The target is a HIRAN domain-containing protein from Staphylococcaceae.

Target sequence: MGKYREFIYDDMIAGYNHYLKDITKLAKLKHKSLLDEEYPMTELDYEDELEAGIYLDDVVLKRNTNNKFDKNAIEVRSNDVLVGFIPKKLNKKVWKEIEDAPNDVHYELNYISEDVKDEFIINEDYPERVSLAIYYDYD

Starting minibinder: SHRPFDPDATPSEKRFKSKMRIHRLKRFAKERQAAGELDREELEFILDEVPFYAGVYNNEFVQRFKARLKELLRQ

Predicted structure:
């Protein structure tokens, strides 16, 4: 592993508000999985992990050149479910940085609710935060 | 190294980005520790990054995270 982390992208994704039902379903399944496991007694407790929101699994970016509205559109998918997009103004820059990355590129996708901690549930009233990090490690 | 926030960002957006950045640093540290690769240089890098975000997102989690990193650095 590299000693340092460089972020190509670290912000909310675009358009996720149109996919909230799908995102919430993914997040609820992940949350239930965490509750059903004996959560590891690591250096950081379970409550601290939930404050970061729910980490969604199997995150990939998919370029859709057949999109008639934006031929450079970059879809964000989790478990092959469309959850949003890289913002249009950043499409070319992000894709080029991924292509030019000196090492393997990784993704972290989070669904965040301010109220999850109390009930370990997704609060749909304020769920407007879906965050993506795209990064690589280097020496 | 990290860029300043968008000057047009709302306080809620700034806190959200700060929150996510701190938790990504924690995940980085956790990954390195699990791999047996979390050394002094990486700990110092992470500790140097925390102040950029703690001002608008500063709670018991941030303080415990900093304390744990410092404890590891003493070992």
């Amino acid at each position: 592993m590299g000693k340092y982390r460089e972020f190509i992208y670290d912000d909310m994704i675009a358009g996720y508000n149109h996919y909230l039902k799908d995102i919430t379903k993914l997040a609820k399944l992940k949350h239930k999985s965490l509750l059903d496991e004996e959560y590891p007694m690591t250096e950081l407790d379970y409550e601290d992990e939930l404050e970061a929101g729910i980490y969604l699994d199997d995150v990939v970016l998919k370029r859709n050149t057949n999109n008639k509205f934006d031929k450079n559109a970059i879809e964000v998918r989790s478990n092959d479910v469309l959850v949003g997009f890289i913002p249009k103004k950043l499409n070319k820059k992000v894709w080029k940085e991924i292509e030019d990355a000196p090492n393997d590129v990784h993704y972290e996708l989070n669904y965040i609710s301010e109220d999850v901690k109390d009930e370990f549930i997704i609060n749909e009233d304020y769920p407007e935060r879906v965050s993506l990090a795209i990064y690589y490690d280097y020496d | 190294s990290h860029r300043p926030f968008d000057p047009d960002a709302t306080p809620s957006e700034k806190r959200f980005k700060s929150k996510m950045r701190i938790h990504r640093l924690k995940r980085f540290a956790k990954e390195r520790q699990a791999a047996g690769e979390l050394d002094r240089e990486e700990l110092e890098f992470i500790l140097d990054e925390v102040p950029f975000y703690a001002g608008v997102y500063n709670n018991e989690f941030v303080q415990r995270f900093k304390a744990r990193l410092k404890e590891l650095l003493r070992q």

All the structures and binding effects described here are computed, and none has been measured.

## Step 1: R32Y

If the binder takes the substitution R32Y, it is predicted to bind the target less strongly. R32, in the binder's first helix, rests against target M1, hydrogen bonds to the backbone of G2 and forms a salt bridge with D137, despite the like charge of target R5 nearby. Tyrosine cannot keep that salt bridge, a plausible cost, though the variant cannot be placed reliably on the target. The starting design remains the current lead.

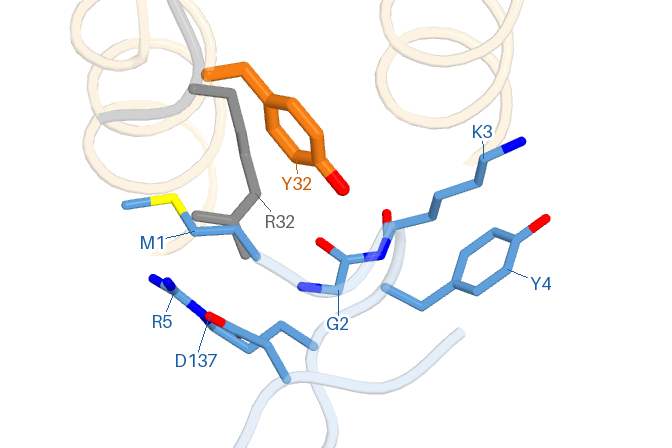
R32Y laid onto the earlier design's pose near target M1, G2, R5 and D137, with the old side chain gray, the new one orange and target residues blue. Dashes in these pictures mark polar contacts in a single prediction; some don't hold up in repeat predictions, and the text doesn't count them.

## Step 2: R3Q and F45I

Introduced together, R3Q and F45I give an improved predicted affinity. In the binder's opening loop, R3 has no lasting partner, whereas Q3 hydrogen bonds to the backbone of target F7. In helix 2, isoleucine leans on target Y4 as phenylalanine did. Binder R32 loses both its bridge to target D137 and its closeness to R5. The new hydrogen bond is an appealing explanation, but this step cannot separate the substitutions. Both are carried forward.

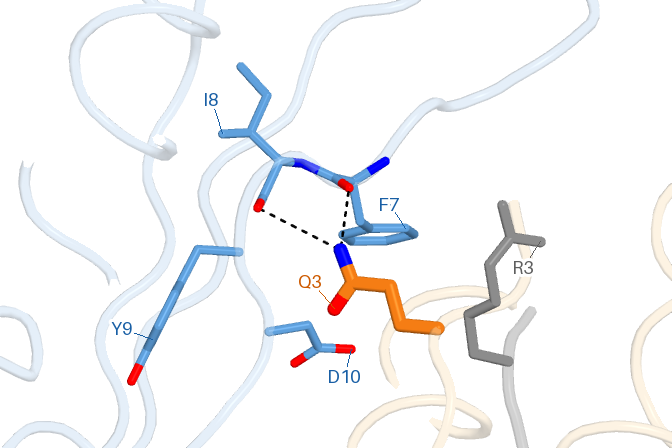
R3Q beside target F7, I8, Y9 and D10.

## Step 3: F28H and K30I

The binder is changed by F28H and K30I, and what follows is a large predicted loss of binding. Both sit in helix 1, where F28 lies against target K3, Y4 and R5, and K30 forms salt bridges with target D45 and E49. Histidine offers a smaller, more polar ring, and isoleucine has no charge to pair with those acids. Either could be responsible, and the variant's placement is uncertain. Neither is kept.

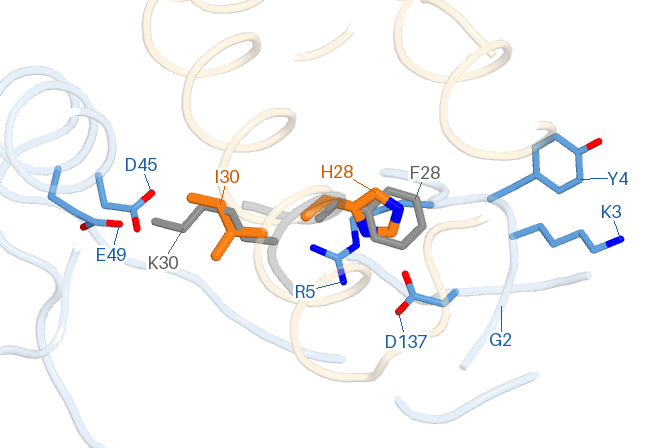
F28H and K30I laid onto the earlier pose, with target K3, Y4, R5, D45 and E49.

## Step 4: R21N

Here is the call for R21N: predicted binding is sharply down. R21 reaches from helix 1 to form a salt bridge with target D10. Asparagine is shorter and neutral, and with it no dependable binding arrangement emerges. Since this substitution comes alone, it suggests that a long, positive side chain matters here. The current lead keeps R21.

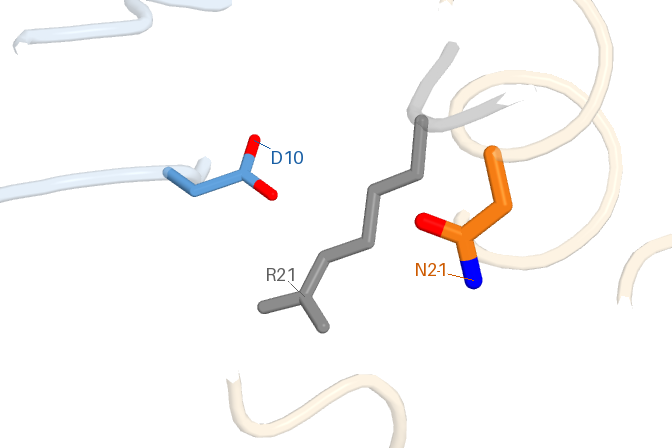
R21N next to target D10.

## Step 5: F16K, K17R and K30H

With F16K, K17R and K30H, all in helix 1, the binder is expected to bind far less strongly. F16 nestles among target M12, I112, Y126, R129 and S131. Binder K17 pairs with target D11, and binder K30 with target D45 and E49. Lysine at 16 would bring a charge into a partly greasy patch beside an arginine, while histidine at 30 would probably weaken the salt bridges. These are only suspects, since the changes come together and yield no trustworthy pose. All are dropped.

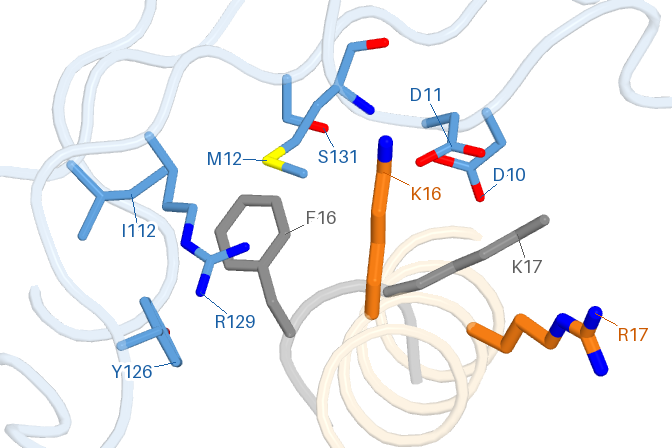
F16K and K17R laid onto the earlier pose, among target D11, M12, I112, Y126, R129 and S131.

## Step 6: F28E

Introduced alone, F28E compromises the predicted affinity. Where the ring spans target K3, Y4 and R5, glutamate touches only R5, and the binder shifts. Its S1 and H2 gain hydrogen bonds to target E6 and D10, but its R21 and K26 lose their salt bridges to target D10 and D48. The cost may come from that rearrangement as much as from the missing ring. F28 stays.

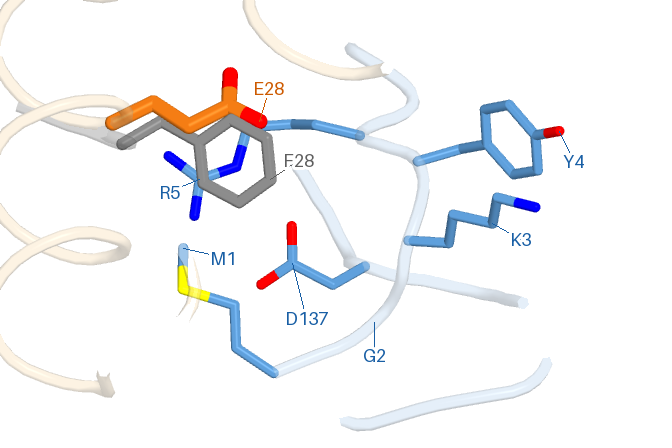
F28E with target K3, Y4, R5 and D137.

## Step 7: K19F and R21Y

Helix 1 receives K19F and R21Y, and the computed result is a severe impairment. K19 lies along target E51 and Y126, and R21 bridges to target D10. Both positive side chains give way to uncharged rings near acidic residues, and the variant has no reliable placement. Losing R21 could be enough, given step 4, so K19F cannot be judged separately. The current lead is unchanged.

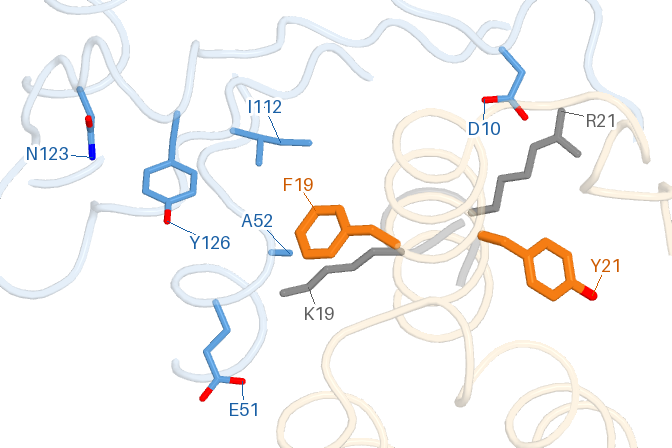
K19F and R21Y with target D10, E51 and Y126.

## Step 8: E42T

The call for E42T is that predicted binding is up by a wide margin. In helix 2, E42 only grazes target K3, while threonine hydrogen bonds to it. Elsewhere, binder R32 regains its bridge to target D137, along with its proximity to R5, and binder F28 loses touch with target Y4. Glutamate might look like the natural partner for a lysine, but a short hydroxyl side chain seems to fit this spot better. T42 joins the current lead.

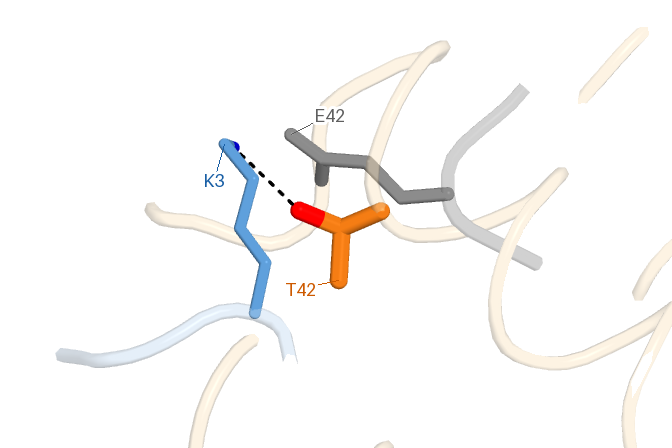
E42T beside target K3.

## Step 9: I45F

If I45F restores the original residue in helix 2, the binder is predicted to bind more strongly. Isoleucine contacts target K3 and Y4, whereas phenylalanine covers Y4 and R5. Binder F28 trades target K3 for Y4, and binder T42 gains a hydrogen bond to the K3 backbone. A broad ring appears to suit this strand better than a branched chain. That hints that R3Q drove the gain in step 2, although position 42 has changed since. F45 is carried forward.

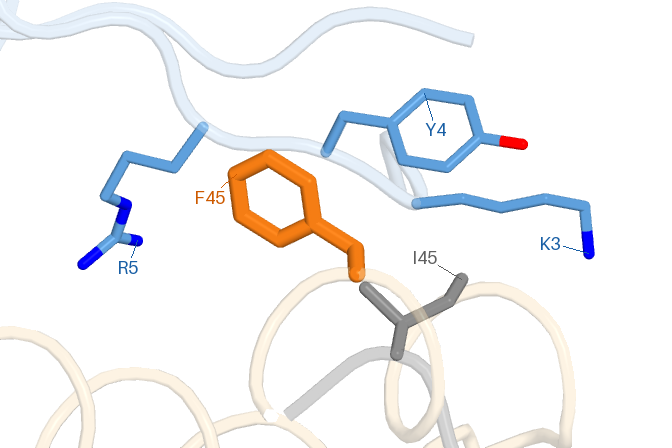
I45F against target K3, Y4 and R5.

## Step 10: F28D

Placed in this binder, F28D gives a much lower predicted affinity. Aspartate stays against target R5 and forms a salt bridge with it, but gives up the ring's contact with Y4. Binder F45 also loses target R5, and binder R21 loses target F7 while gaining a hydrogen bond to the D10 backbone. In this design, the new polar contacts apparently fail to repay the lost packing. The substitution is not kept.

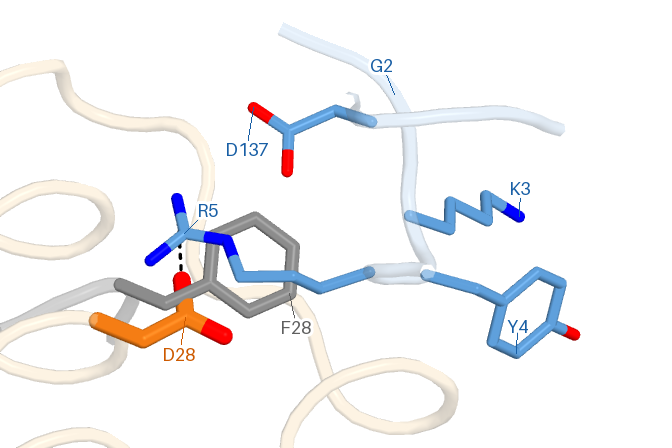
F28D near target K3, Y4, R5 and D137.

## Step 11: L25Y, P51Q and F61N

The binder is changed by L25Y, P51Q and F61N, and modelled binding is enhanced. In helix 1, L25 has no consistent contact, but tyrosine reaches target F7. Binder position 51, in helix 2, makes no lasting contact before or after. In helix 3, F61 rests on target D48, while asparagine hydrogen bonds to that acid and touches target E51.

Nearby, binder H23 gains contact with target D48, and binder Y57 and N59 add contacts with target E51, though binder R64 leaves target L44 and D48. Both aromatic packing and a more polar partner for the acidic helix could help, but no single substitution can claim the gain. All three enter the current lead.

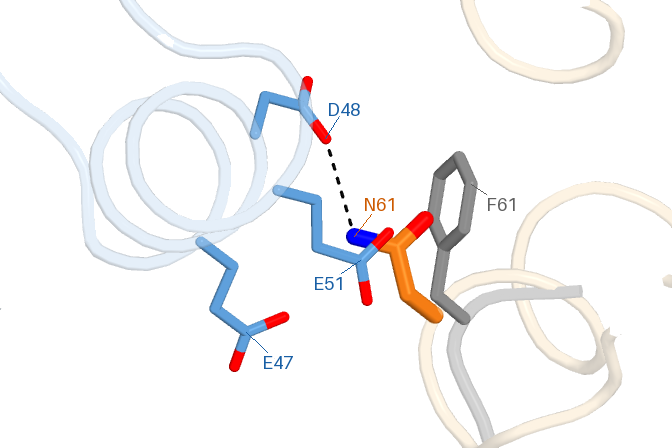
F61N facing target E47, D48 and E51.

## Step 12: Y25F, R27K and E41H

For Y25F, R27K and E41H, predicted binding is roughly flat. Phenylalanine still meets target F7, so that contact does not need the hydroxyl. K27 stays against target Y55 and E108 but lacks arginine's salt bridge to E108. In helix 2, H41 merely brushes target K3 and Y4, where glutamate bridged to K3. Binder T42 and N61 add contacts with target K3 and E51, respectively. The lost bridges may be minor, or offset by these gains. The current lead stands.

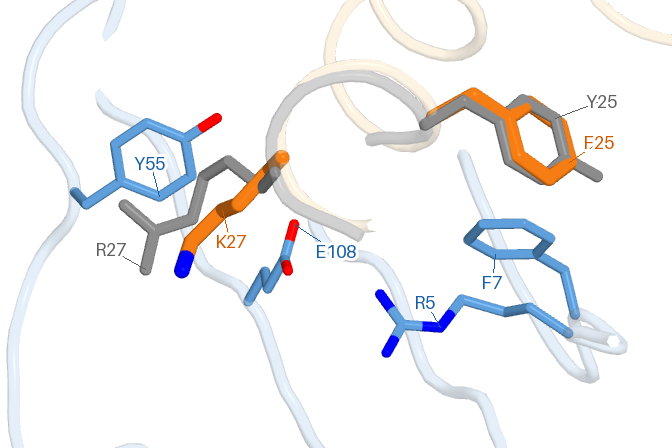
Y25F and R27K with target R5, F7, Y55 and E108.

## Step 13: F45Y

With F45Y, the binder is expected to bind about as strongly as before. Tyrosine keeps the contact with target Y4 and exchanges packing against R5 for a hydrogen bond to its backbone. Binder S1 loses its bond to target E6, and binder E31 comes near the like charge of target D137. Together with step 9, this suggests that the ring is the useful feature and the hydroxyl adds little overall. F45 is retained.

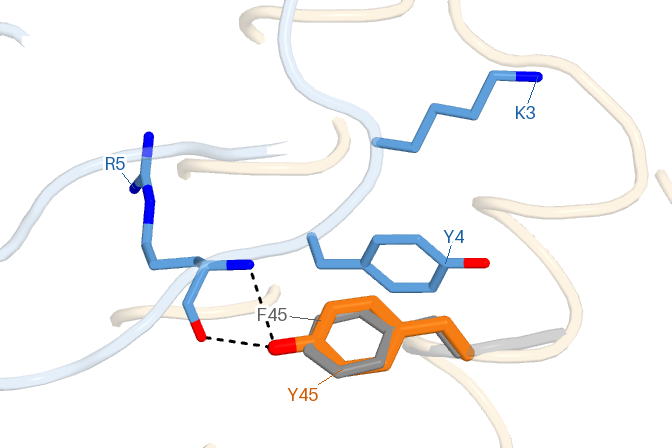
F45Y alongside target K3, Y4 and R5.

## Step 14: R32K and R64K

Introduced as a pair, R32K and R64K leave the predicted affinity essentially conserved. K32 hydrogen bonds to the backbone of target M1 and G2, shedding both the attraction to D137 and the repulsion from R5, which may roughly cancel. In helix 3, R64's salt bridge to target E47 fades to a glancing contact. Set beside step 1, the result suggests that position 32 suits a flexible, positive side chain. Neither lysine is adopted.

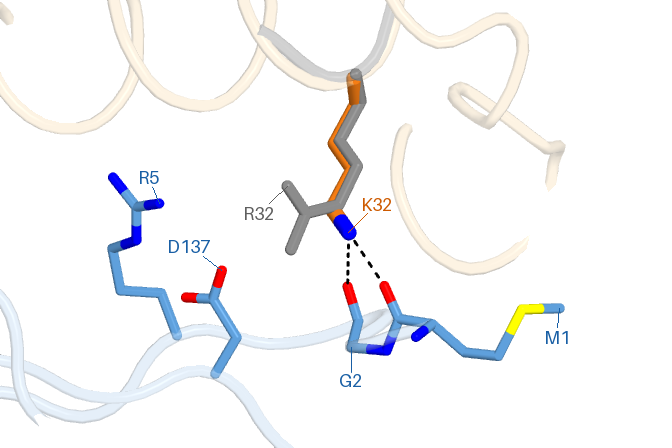
R32K near target M1, G2, R5 and D137.

## Step 15: R64K

The binder takes R64K alone, with no net effect on computed binding. Lysine only skims target E43 and E47, so the salt bridge to E47 again disappears. Binder N61 also switches its hydrogen bond from target D48 to E51. The bridge seems to contribute little, as often happens when water competes for charged groups. The current lead keeps R64.

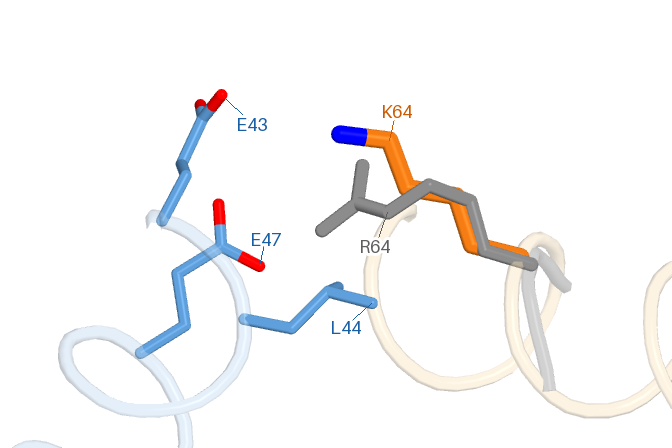
R64K beside target E43, L44 and E47.

## Step 16: Y57H

Here is the call for Y57H: predicted binding is about level. Y57, in the loop before the binder's third helix, lies against target E51 and hydrogen bonds to it. The shorter histidine hardly reaches that residue. Binder K19, H23, N59 and N61 also engage target E51 in the current lead, which may make the tyrosine dispensable. The substitution is not carried forward.

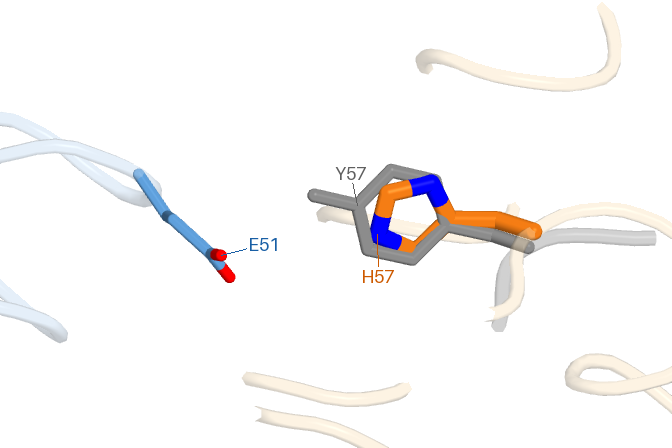
Y57H next to target E51.

## Step 17: M20Y

If M20Y is made in helix 1, the binder is predicted to bind much less strongly. Methionine fits among target A52, N110, I112 and S131. Tyrosine keeps the strand contacts but loses A52, and binder H23 comes away from target D48, while binder N61 gains a hydrogen bond to target E51. These modest changes do not fully explain so large a drop. A bulky, rigid ring may sit poorly where a flexible chain can adapt. M20 stays.

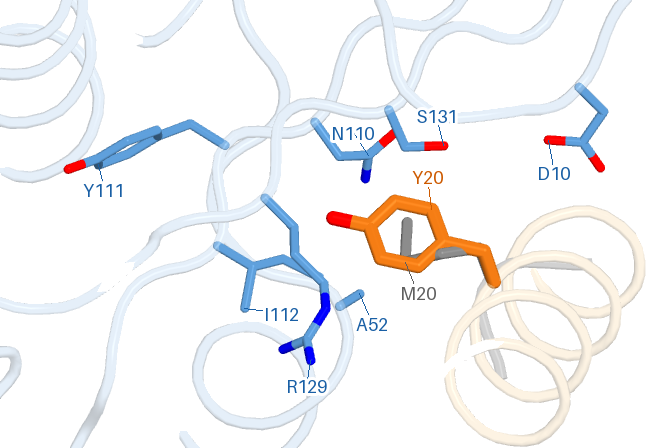
M20Y among target A52, N110, I112 and S131.

## Step 18: F28D

Introduced into the current lead, F28D leaves the predicted affinity about the same, in contrast to step 10. Aspartate again loses target Y4 and forms a salt bridge with R5. This time binder E31 gives up its own bridge to R5, but binder R21 and F45 keep their packing. The substitutions from step 11 may steady the interface enough to spare the ring, though the contacts do not establish that. With no gain, F28 remains.

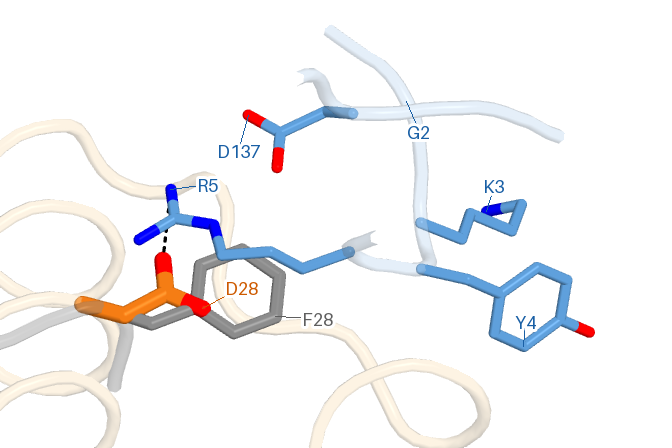
F28D with target G2, K3, Y4, R5 and D137.

## Step 19: T42E

The binder is changed by T42E, and predicted binding is impaired. Glutamate touches target K3 but lacks threonine's hydrogen bond to its backbone. Binder S1, F28 and R32 also lose their links to target E6, Y4 and G2, respectively. This reversal agrees with step 8 and suggests that threonine helps seat the binder along the start of the target chain. T42 is kept.

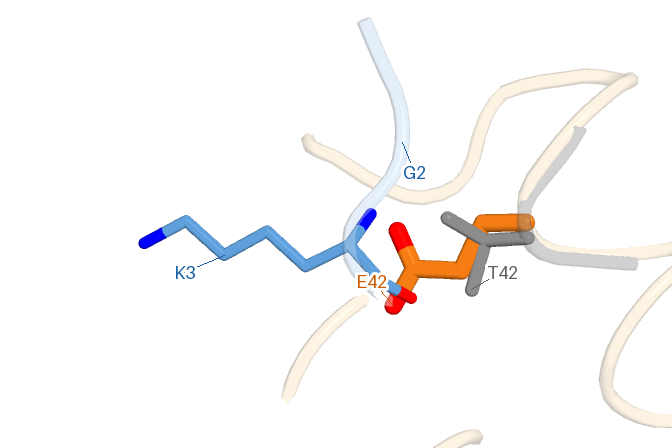
T42E beside target G2 and K3.

## The final design

The best design overall comes from step 11: SHQPFDPDATPSEKRFKSKMRIHRYKRFAKERQAAGELDRETLEFILDEVQFYAGVYNNENVQRFKARLKELLRQ

It differs from the start by R3Q, L25Y, E42T, P51Q and F61N. Its predicted binding is far better, and its interface is modelled with confidence.

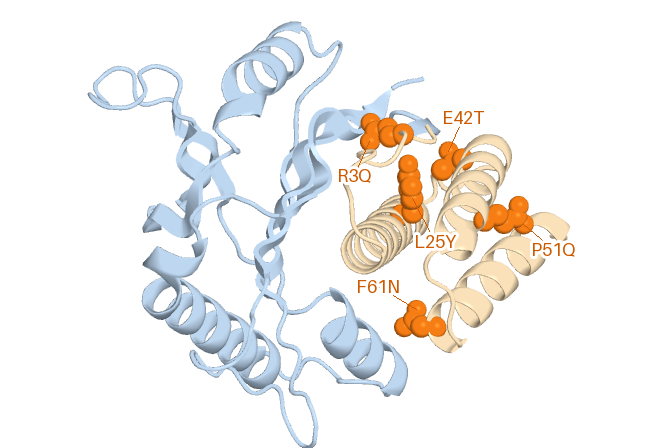
The whole final complex, with the target pale blue, the binder pale orange and the side chains that differ from the start as orange spheres.

## What this target wants

The predictions favor a binder whose first helix combines hydrophobic packing with positive charge. The clearest preferences are for flexible M20 against target N110, I112 and S131, and for R21 opposite target D10. Binder F16 covers target M12 and I112, though it is never changed alone. Binder R24 bridges target D10 and E108 and looks central, but is untested.

Along the target's first residues, the predictions favor threonine at binder position 42 to hydrogen bond with target K3, phenylalanine or tyrosine at 45 against target Y4, and arginine or lysine at 32. Phenylalanine is the safest choice at 28, where the cost of an acid ranges from large to negligible depending on the design. Binder Q3 and Y25 near target F7, and binder N61 near target D48, belong to favorable combinations, with their separate shares unknown.

The changes to avoid, as modelled, are tyrosine at binder position 20 or 32, loss of the arginine at 21, and glutamate at 42. There is more freedom at 57 and 64, where histidine and lysine, respectively, give up polar contacts at little predicted cost.